Interviewer: The target is a DUF2750 domain-containing protein from Pseudomonadota: MNNMKILNVQSLNQVKRLDYFIRKVTDCEVIWGSYGESGWLLLSDKNGRKIVPFWPEKEFVNEYNVTHQYEYFPKKMDLYYFLDKWINGLTKDKINIAVFPVMGKESIIITPLELKDLLENELEQYE

The starting nanobody, numbered sequentially along its chain, is: DVQLVESGGGLVQPGGSLRLSCAASESSIAGYTMAWYRQGPGEQRELVAVIFLNGMSLYADSVKGRFTISRDNAKNMVYLLMSNLRPEDTAVYYCNRFRSGPWGQGTQVTVSS

A model of the two together, with the target as the first chain:
């Protein structure tokens, strides 16, 4: 992926970033997170609620990490494993998901079950 | 299968307001992310707004700050409140589950001086 594509995709508004995320994750059947020595990157909202960020591609994780911490690295997860195991765990722990966060842009923060619905709906359309 | 019927369109002057309604039947929308789309003359259908289960809403840049999407799961309804309408908002508006088809007839909104 070249630098111009990275800049163009990161410049998309929330709606188009969400569309890109859903299409790319379901096409590749892979979801990307940011991982470090303490485990997966966790953020907090204004009220202290935990948020885990996910990205559609490795390069966008790297772009996000540059502005936060250099000790975090991209780590991929199989989409079906994510849907089968992580959704339930995140729901139980009351952790929301930041979908394709970009520094300086308004975040898309939804529940694990909402993301599951979006991804499964998209996957059904391939049948 | 859920059936979705759009209504509330009409002719309005620039700067005016309209409230679109989307009535769902046969199935509940409570578990689904819902959206409004529009298609102007000779254009491709474009997403206007999305509303999630938790009430979070997303908007296309062209309508942000002017349009408000909402839902009433008890009445099985989705709404689009349109304010400060412009001629470029002229389109057929459609309601659906986000990233799903098929499409209903929609409701025509025409903004003309």

Every structure and effect on binding here is a computed best guess, not a measurement.

The first variant has Y to Q at position 32 and L to W at position 58. Binder Y32 grazes target D117, while L58 rests against target Q14, V15 and I108. Is this predicted to be a weaker binder?

Designer: Yes, it is predicted to be far weaker, with no reliable placement on the target. Tryptophan may be too bulky, but either edit could be responsible.

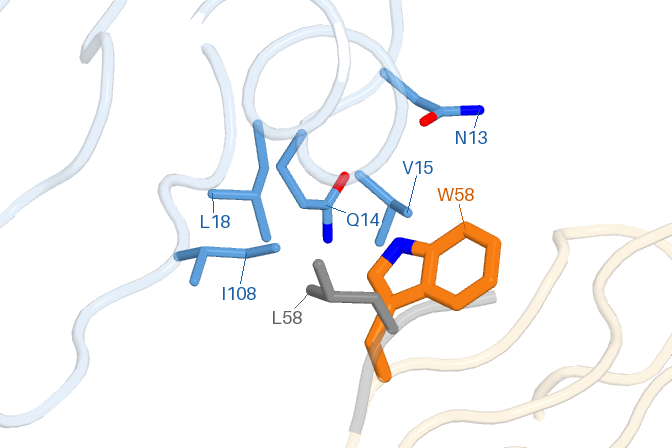
L to W at position 58 near target Q14, V15 and I108, with the old side chain gray, the new orange and the target's residues blue. Here and below, any dashes link polar atoms that lie close in one sampled model; the discussion ignores those that don't recur across predictions.

Interviewer: Next come F to L at position 98 and R to A at position 99. F98 contacts target L18 and L118; R99 forms salt bridges with target D19 and E122. Which is expected to bind more tightly, this variant or the running best?

Designer: The running best, by prediction. The variant's contacts are uncertain, though it gives up both an aromatic ring and a positive charge.

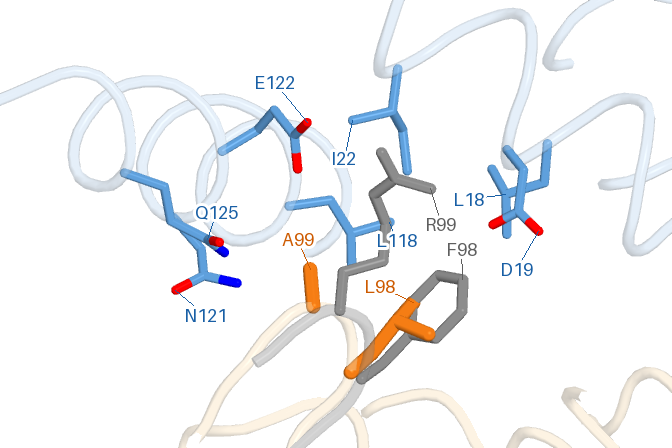
F to L at position 98 and R to A at position 99, overlaid near target L18, D19 and E122.

Interviewer: Binder F52 lies against target L18 and I110, and R97 pairs with target D117. Is weaker binding expected from F to Y at position 52 with R to Y at position 97?

Designer: Yes, much weaker binding is predicted, and no convincing complex emerges. One edit adds a hydroxyl at a hydrophobic contact and the other removes a charge; either might hurt.

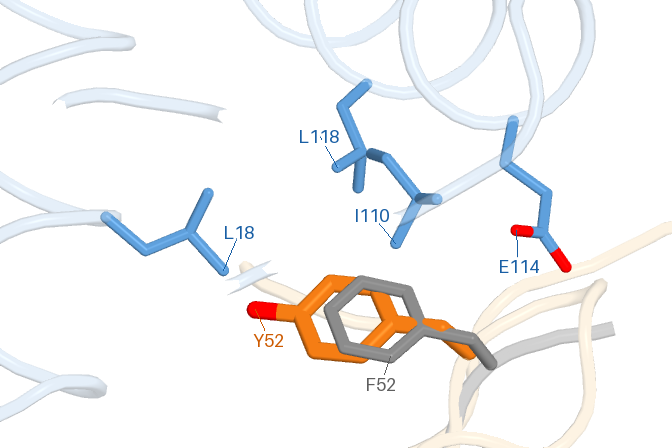
F to Y at position 52, overlaid near target L18 and I110.

Interviewer: Binder S100 hydrogen-bonds to target N121. Is the binder worse after S to N at position 100?

Designer: Yes, it is computed to bind worse. Its placement is unclear, but asparagine may need more room than serine.

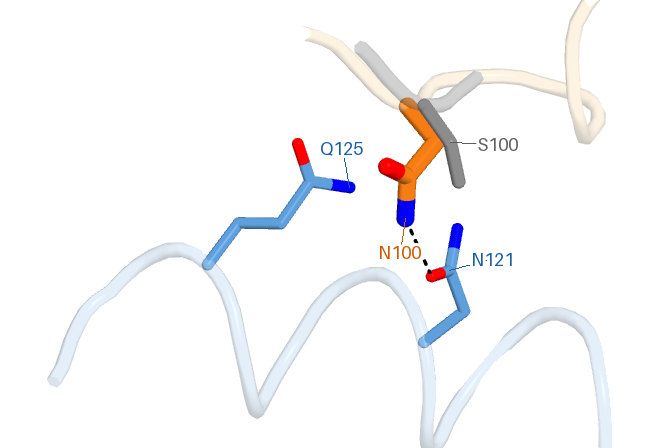
S to N at position 100, beside target N121 and Q125.

Interviewer: Take T to K at position 33 with S to G at position 100. T33 skims target D117 and L118, and S100 has that hydrogen bond. Is this worth pursuing?

Designer: No, predicted binding is far worse, with no dependable arrangement. Lysine might crowd the interface, though this variant cannot separate the edits.

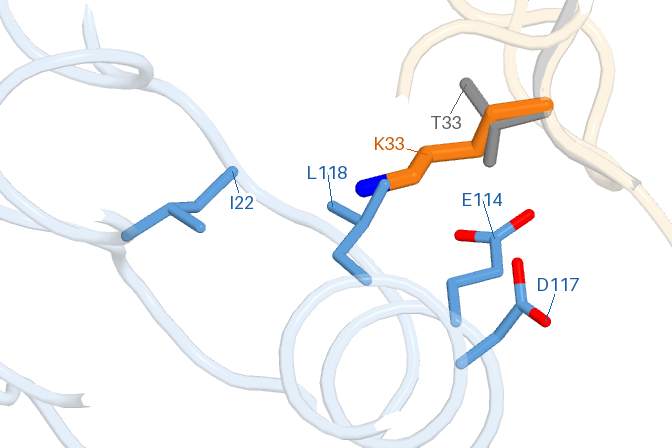
T to K at position 33, overlaid near target D117 and L118.

Interviewer: Would F to Y at position 52 alone, changing the ring against target L18 and I110, make the binder better?

Designer: Probably not; it looks far worse in the prediction. The contacts are unresolved, but one added hydroxyl is enough, presumably because burying a polar group there is costly.

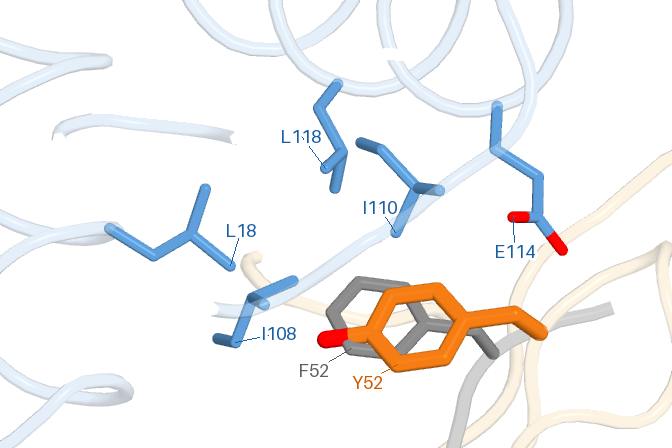
F to Y at position 52, among target L18, I110 and L118.

Interviewer: Is F to L at position 98 alone, replacing the ring against target L18 and L118, expected to weaken the binder?

Designer: Yes, it is modelled as far weaker and cannot be placed reliably. Leucine is hydrophobic too, so the ring's size and shape probably matter.

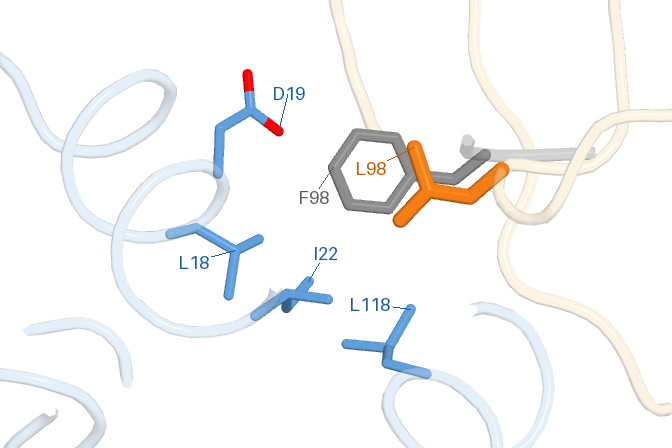
F to L at position 98, overlaid near target L18, I22 and L118.

Interviewer: Binder L53 and N54 both touch target E114 and hydrogen-bond to it through their backbones. Which is modelled to bind more tightly, the running best or a variant with L to K at position 53 and N to D at position 54?

Designer: The variant is predicted to, and becomes the running best. K53 forms a salt bridge with target D117, while D54 sits near the like-charged target E114. Elsewhere, hydrogen bonds to target Q14 and N121 appear, and binder M56 and L58 lose some packing. The new bridge may outweigh the repulsion, but neither edit is isolated.

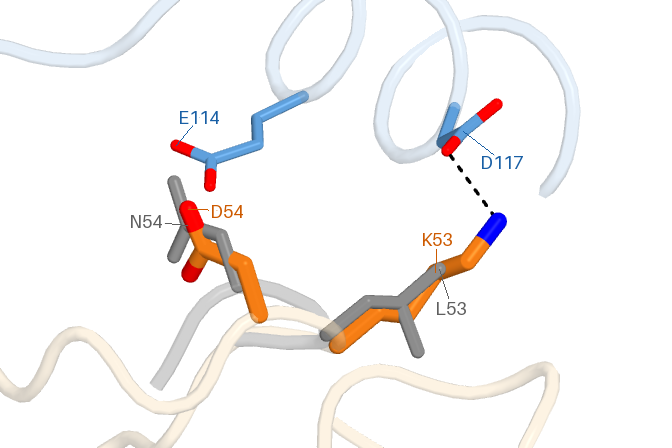
L to K at position 53 and N to D at position 54, overlaid near target E114 and D117.

Interviewer: Binder S100 now only brushes target Q125. Would you expect S to G at position 100 to bind less well?

Designer: No, better binding is expected, and the edit stays. G100 still brushes target Q125, and binder R97 loses its hydrogen bond to target N121, so contacts don't explain the gain. Glycine may let the loop bend more comfortably.

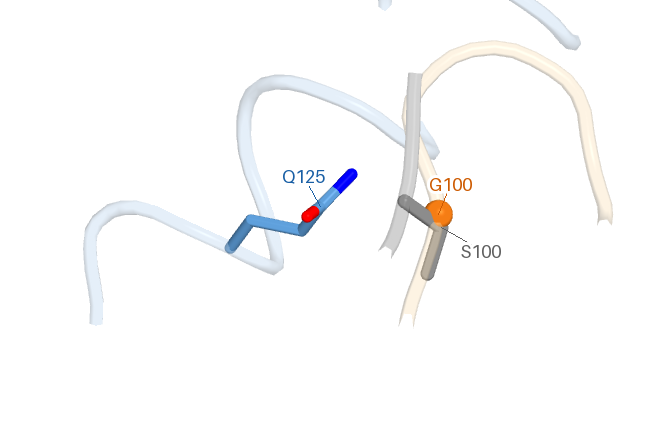
S to G at position 100, beside target Q125.

Interviewer: Binder D54 neighbors target E114, and L58 contacts target Q14. Is computed binding worse after D to E at position 54 and L to A at position 58?

Designer: Yes, it is predicted to be worse. E54 remains near target E114, and A58 touches target I108. Binder E46 gains a salt bridge with target K16, and F52 reaches target I108, but perhaps these cannot replace leucine's bulk. The longer acid could also contribute.

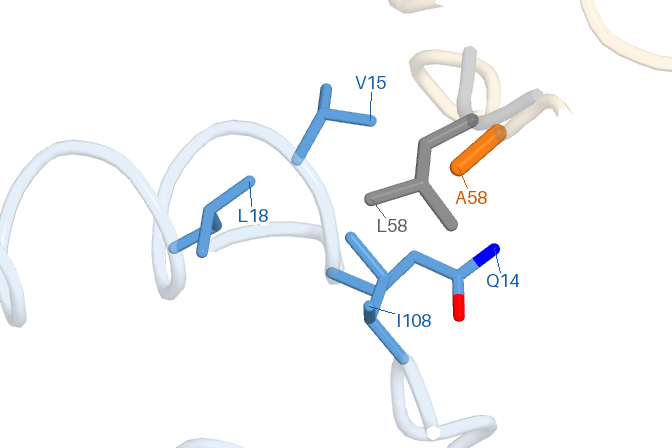
L to A at position 58, near target Q14 and I108.

Interviewer: Binder M56 leans on target I110, while S57 has no consistent partner. Is M to Q at position 56 with S to A at position 57 worth pursuing?

Designer: Yes, computed binding improves, and both edits carry forward. Q56 hydrogen-bonds to the backbone of target I109, and A57 has no lasting contact. The amide plausibly satisfies an exposed backbone group, although alanine could help indirectly.

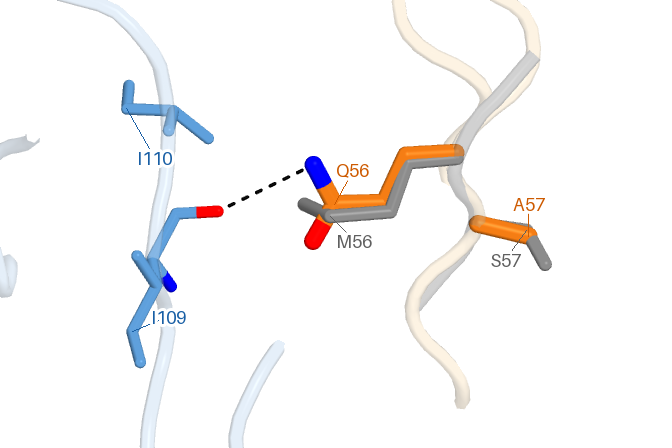
M to Q at position 56 and S to A at position 57, near target I109 and I110.

Interviewer: Binder F98 now nestles among target L18, D19, I22 and L118. Would F to S at position 98 make the binder better?

Designer: Probably not; the prediction is far worse, with no trustworthy complex. Small, polar serine likely leaves that mostly hydrophobic patch unfilled.

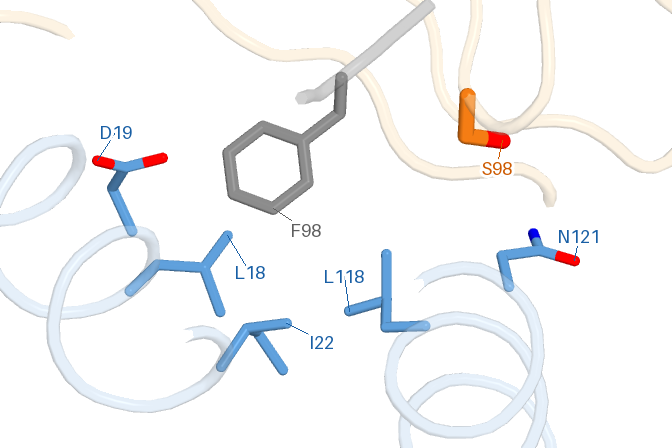
F to S at position 98, overlaid near target L18, I22 and L118.

Interviewer: Is F to M at position 52, removing the ring against target L18 and I110, expected to give a weaker binder?

Designer: Yes, a weaker one is predicted. M52 only grazes target L18, I110 and E114, suggesting that a flexible chain fills this space less well.

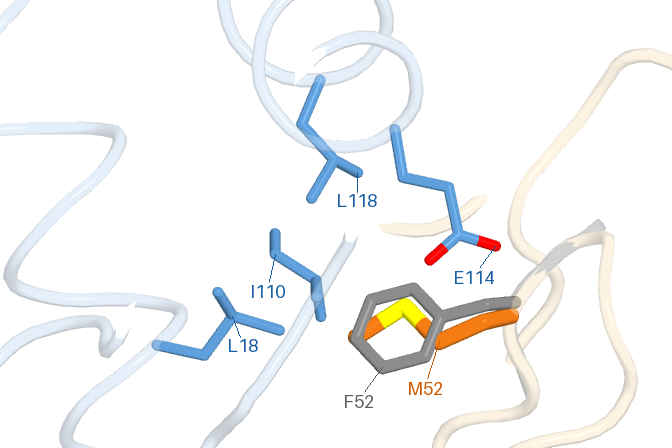
F to M at position 52, near target L18, I110 and E114.

Interviewer: Consider D to Y at position 54, beside target E114, with F to R at position 98, against target L18, D19, I22 and L118. Is this variant or the running best expected to bind more tightly?

Designer: The running best, by a wide predicted margin. The variant's placement is uncertain. Losing F98 is the likely cause, given the single edits there, but tyrosine may contribute.

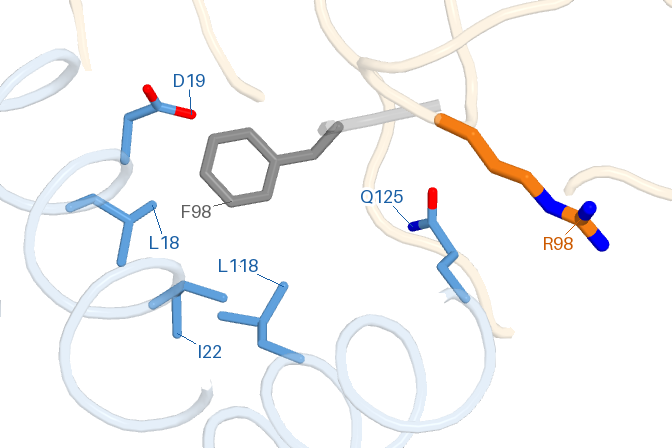
F to R at position 98, overlaid near target L18, D19 and I22.

Interviewer: Binder S28 makes no regular contact, while K53 touches target E114 and pairs with target D117. Is weaker binding expected from S to I at position 28 with K to V at position 53?

Designer: Yes, weaker binding is predicted. I28 finds no partner, and V53 makes a backbone hydrogen bond to target E114. The lost salt bridge is a plausible cause, though the edits come together.

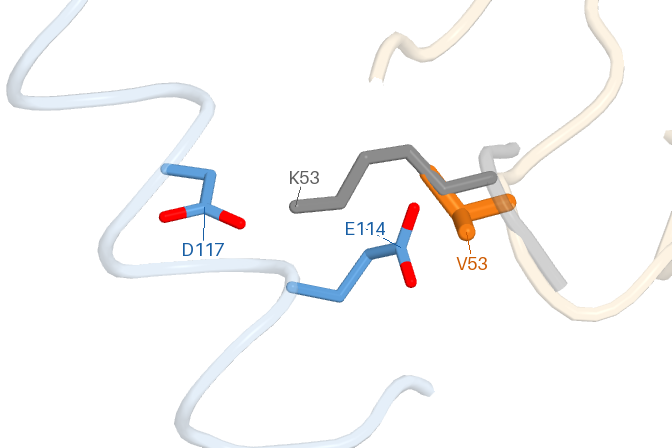
K to V at position 53, beside target E114 and D117.

Interviewer: Binder R99 bridges target D19 and E122 and lies along target I22 and R23. Is the binder worse after R to L at position 99?

Designer: Yes, it is modelled as far worse, with no clear binding arrangement. Pairing with both acids apparently outweighs any repulsion from target R23.

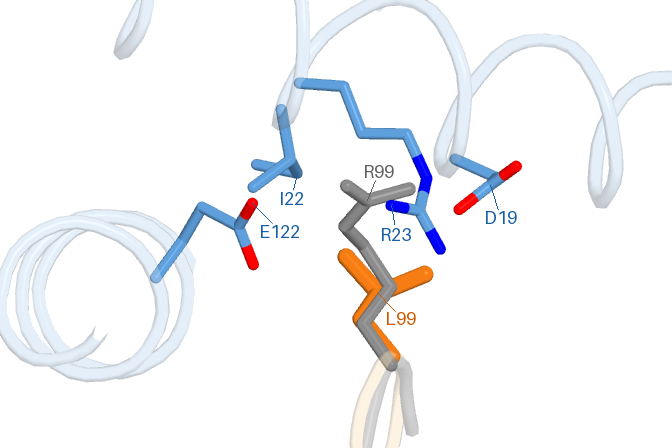
R to L at position 99, among target D19, I22, R23 and E122.

Interviewer: Binder Y32 skims target N121, and L58 meets target Q14, L18 and I108. Is Y to H at position 32 with L to I at position 58 worth pursuing?

Designer: Not for binding, which is predicted to be about the same, so the running best stands. H32 still skims target N121, and I58 trades target I108 for V15, probably a comparable hydrophobic contact.

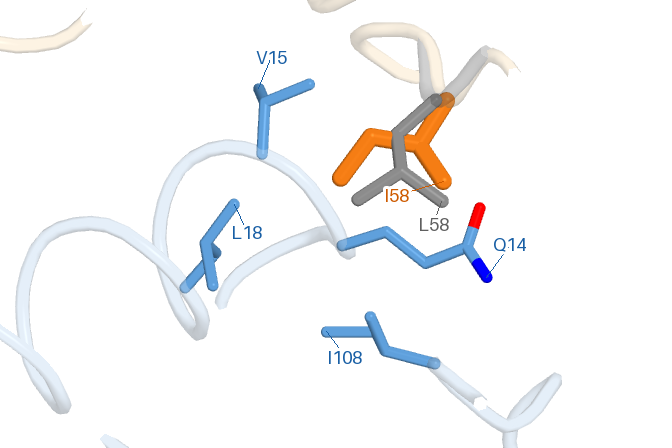
L to I at position 58, near target Q14, V15, L18 and I108.

Interviewer: Which design is best overall?

Designer: The one carrying K53, D54, Q56, A57 and G100, predicted to bind far better than the start, with a confidently modelled interface: DVQLVESGGGLVQPGGSLRLSCAASESSIAGYTMAWYRQGPGEQRELVAVIFKDGQALYADSVKGRFTISRDNAKNMVYLLMSNLRPEDTAVYYCNRFRGGPWGQGTQVTVSS

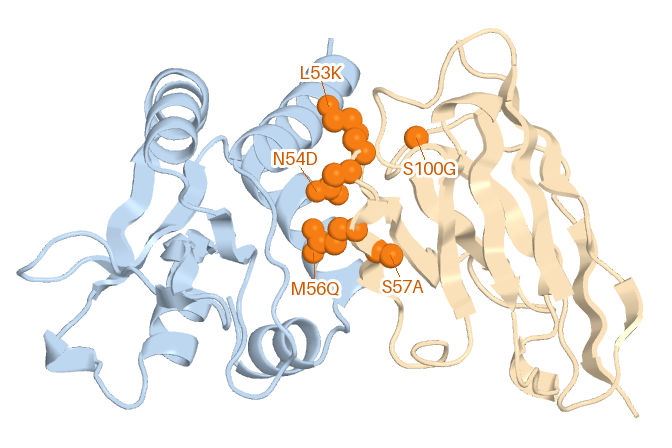
The final complex, with the target pale blue, the binder pale orange and side chains differing from the start as orange spheres.

Interviewer: What does this target want from a binder?

Designer: The predictions favor phenylalanine at binder positions 52 and 98, covering the hydrophobic surface of target L18, I22, I110 and L118, and arginine at 99 to pair with target D19 and E122. Glycine is preferred at 100, at least alongside K53 and D54.

Paired edits give more tentative support to lysine at 53 facing target D117, glutamine at 56 reaching the backbone of target I109, and leucine or isoleucine at 58.

The predictions argue against tyrosine or methionine at 52, losing the ring at 98 or the arginine at 99, and asparagine at 100. Lysine at 33 and very large or very small side chains at 58 are also suspect, though neither appears alone.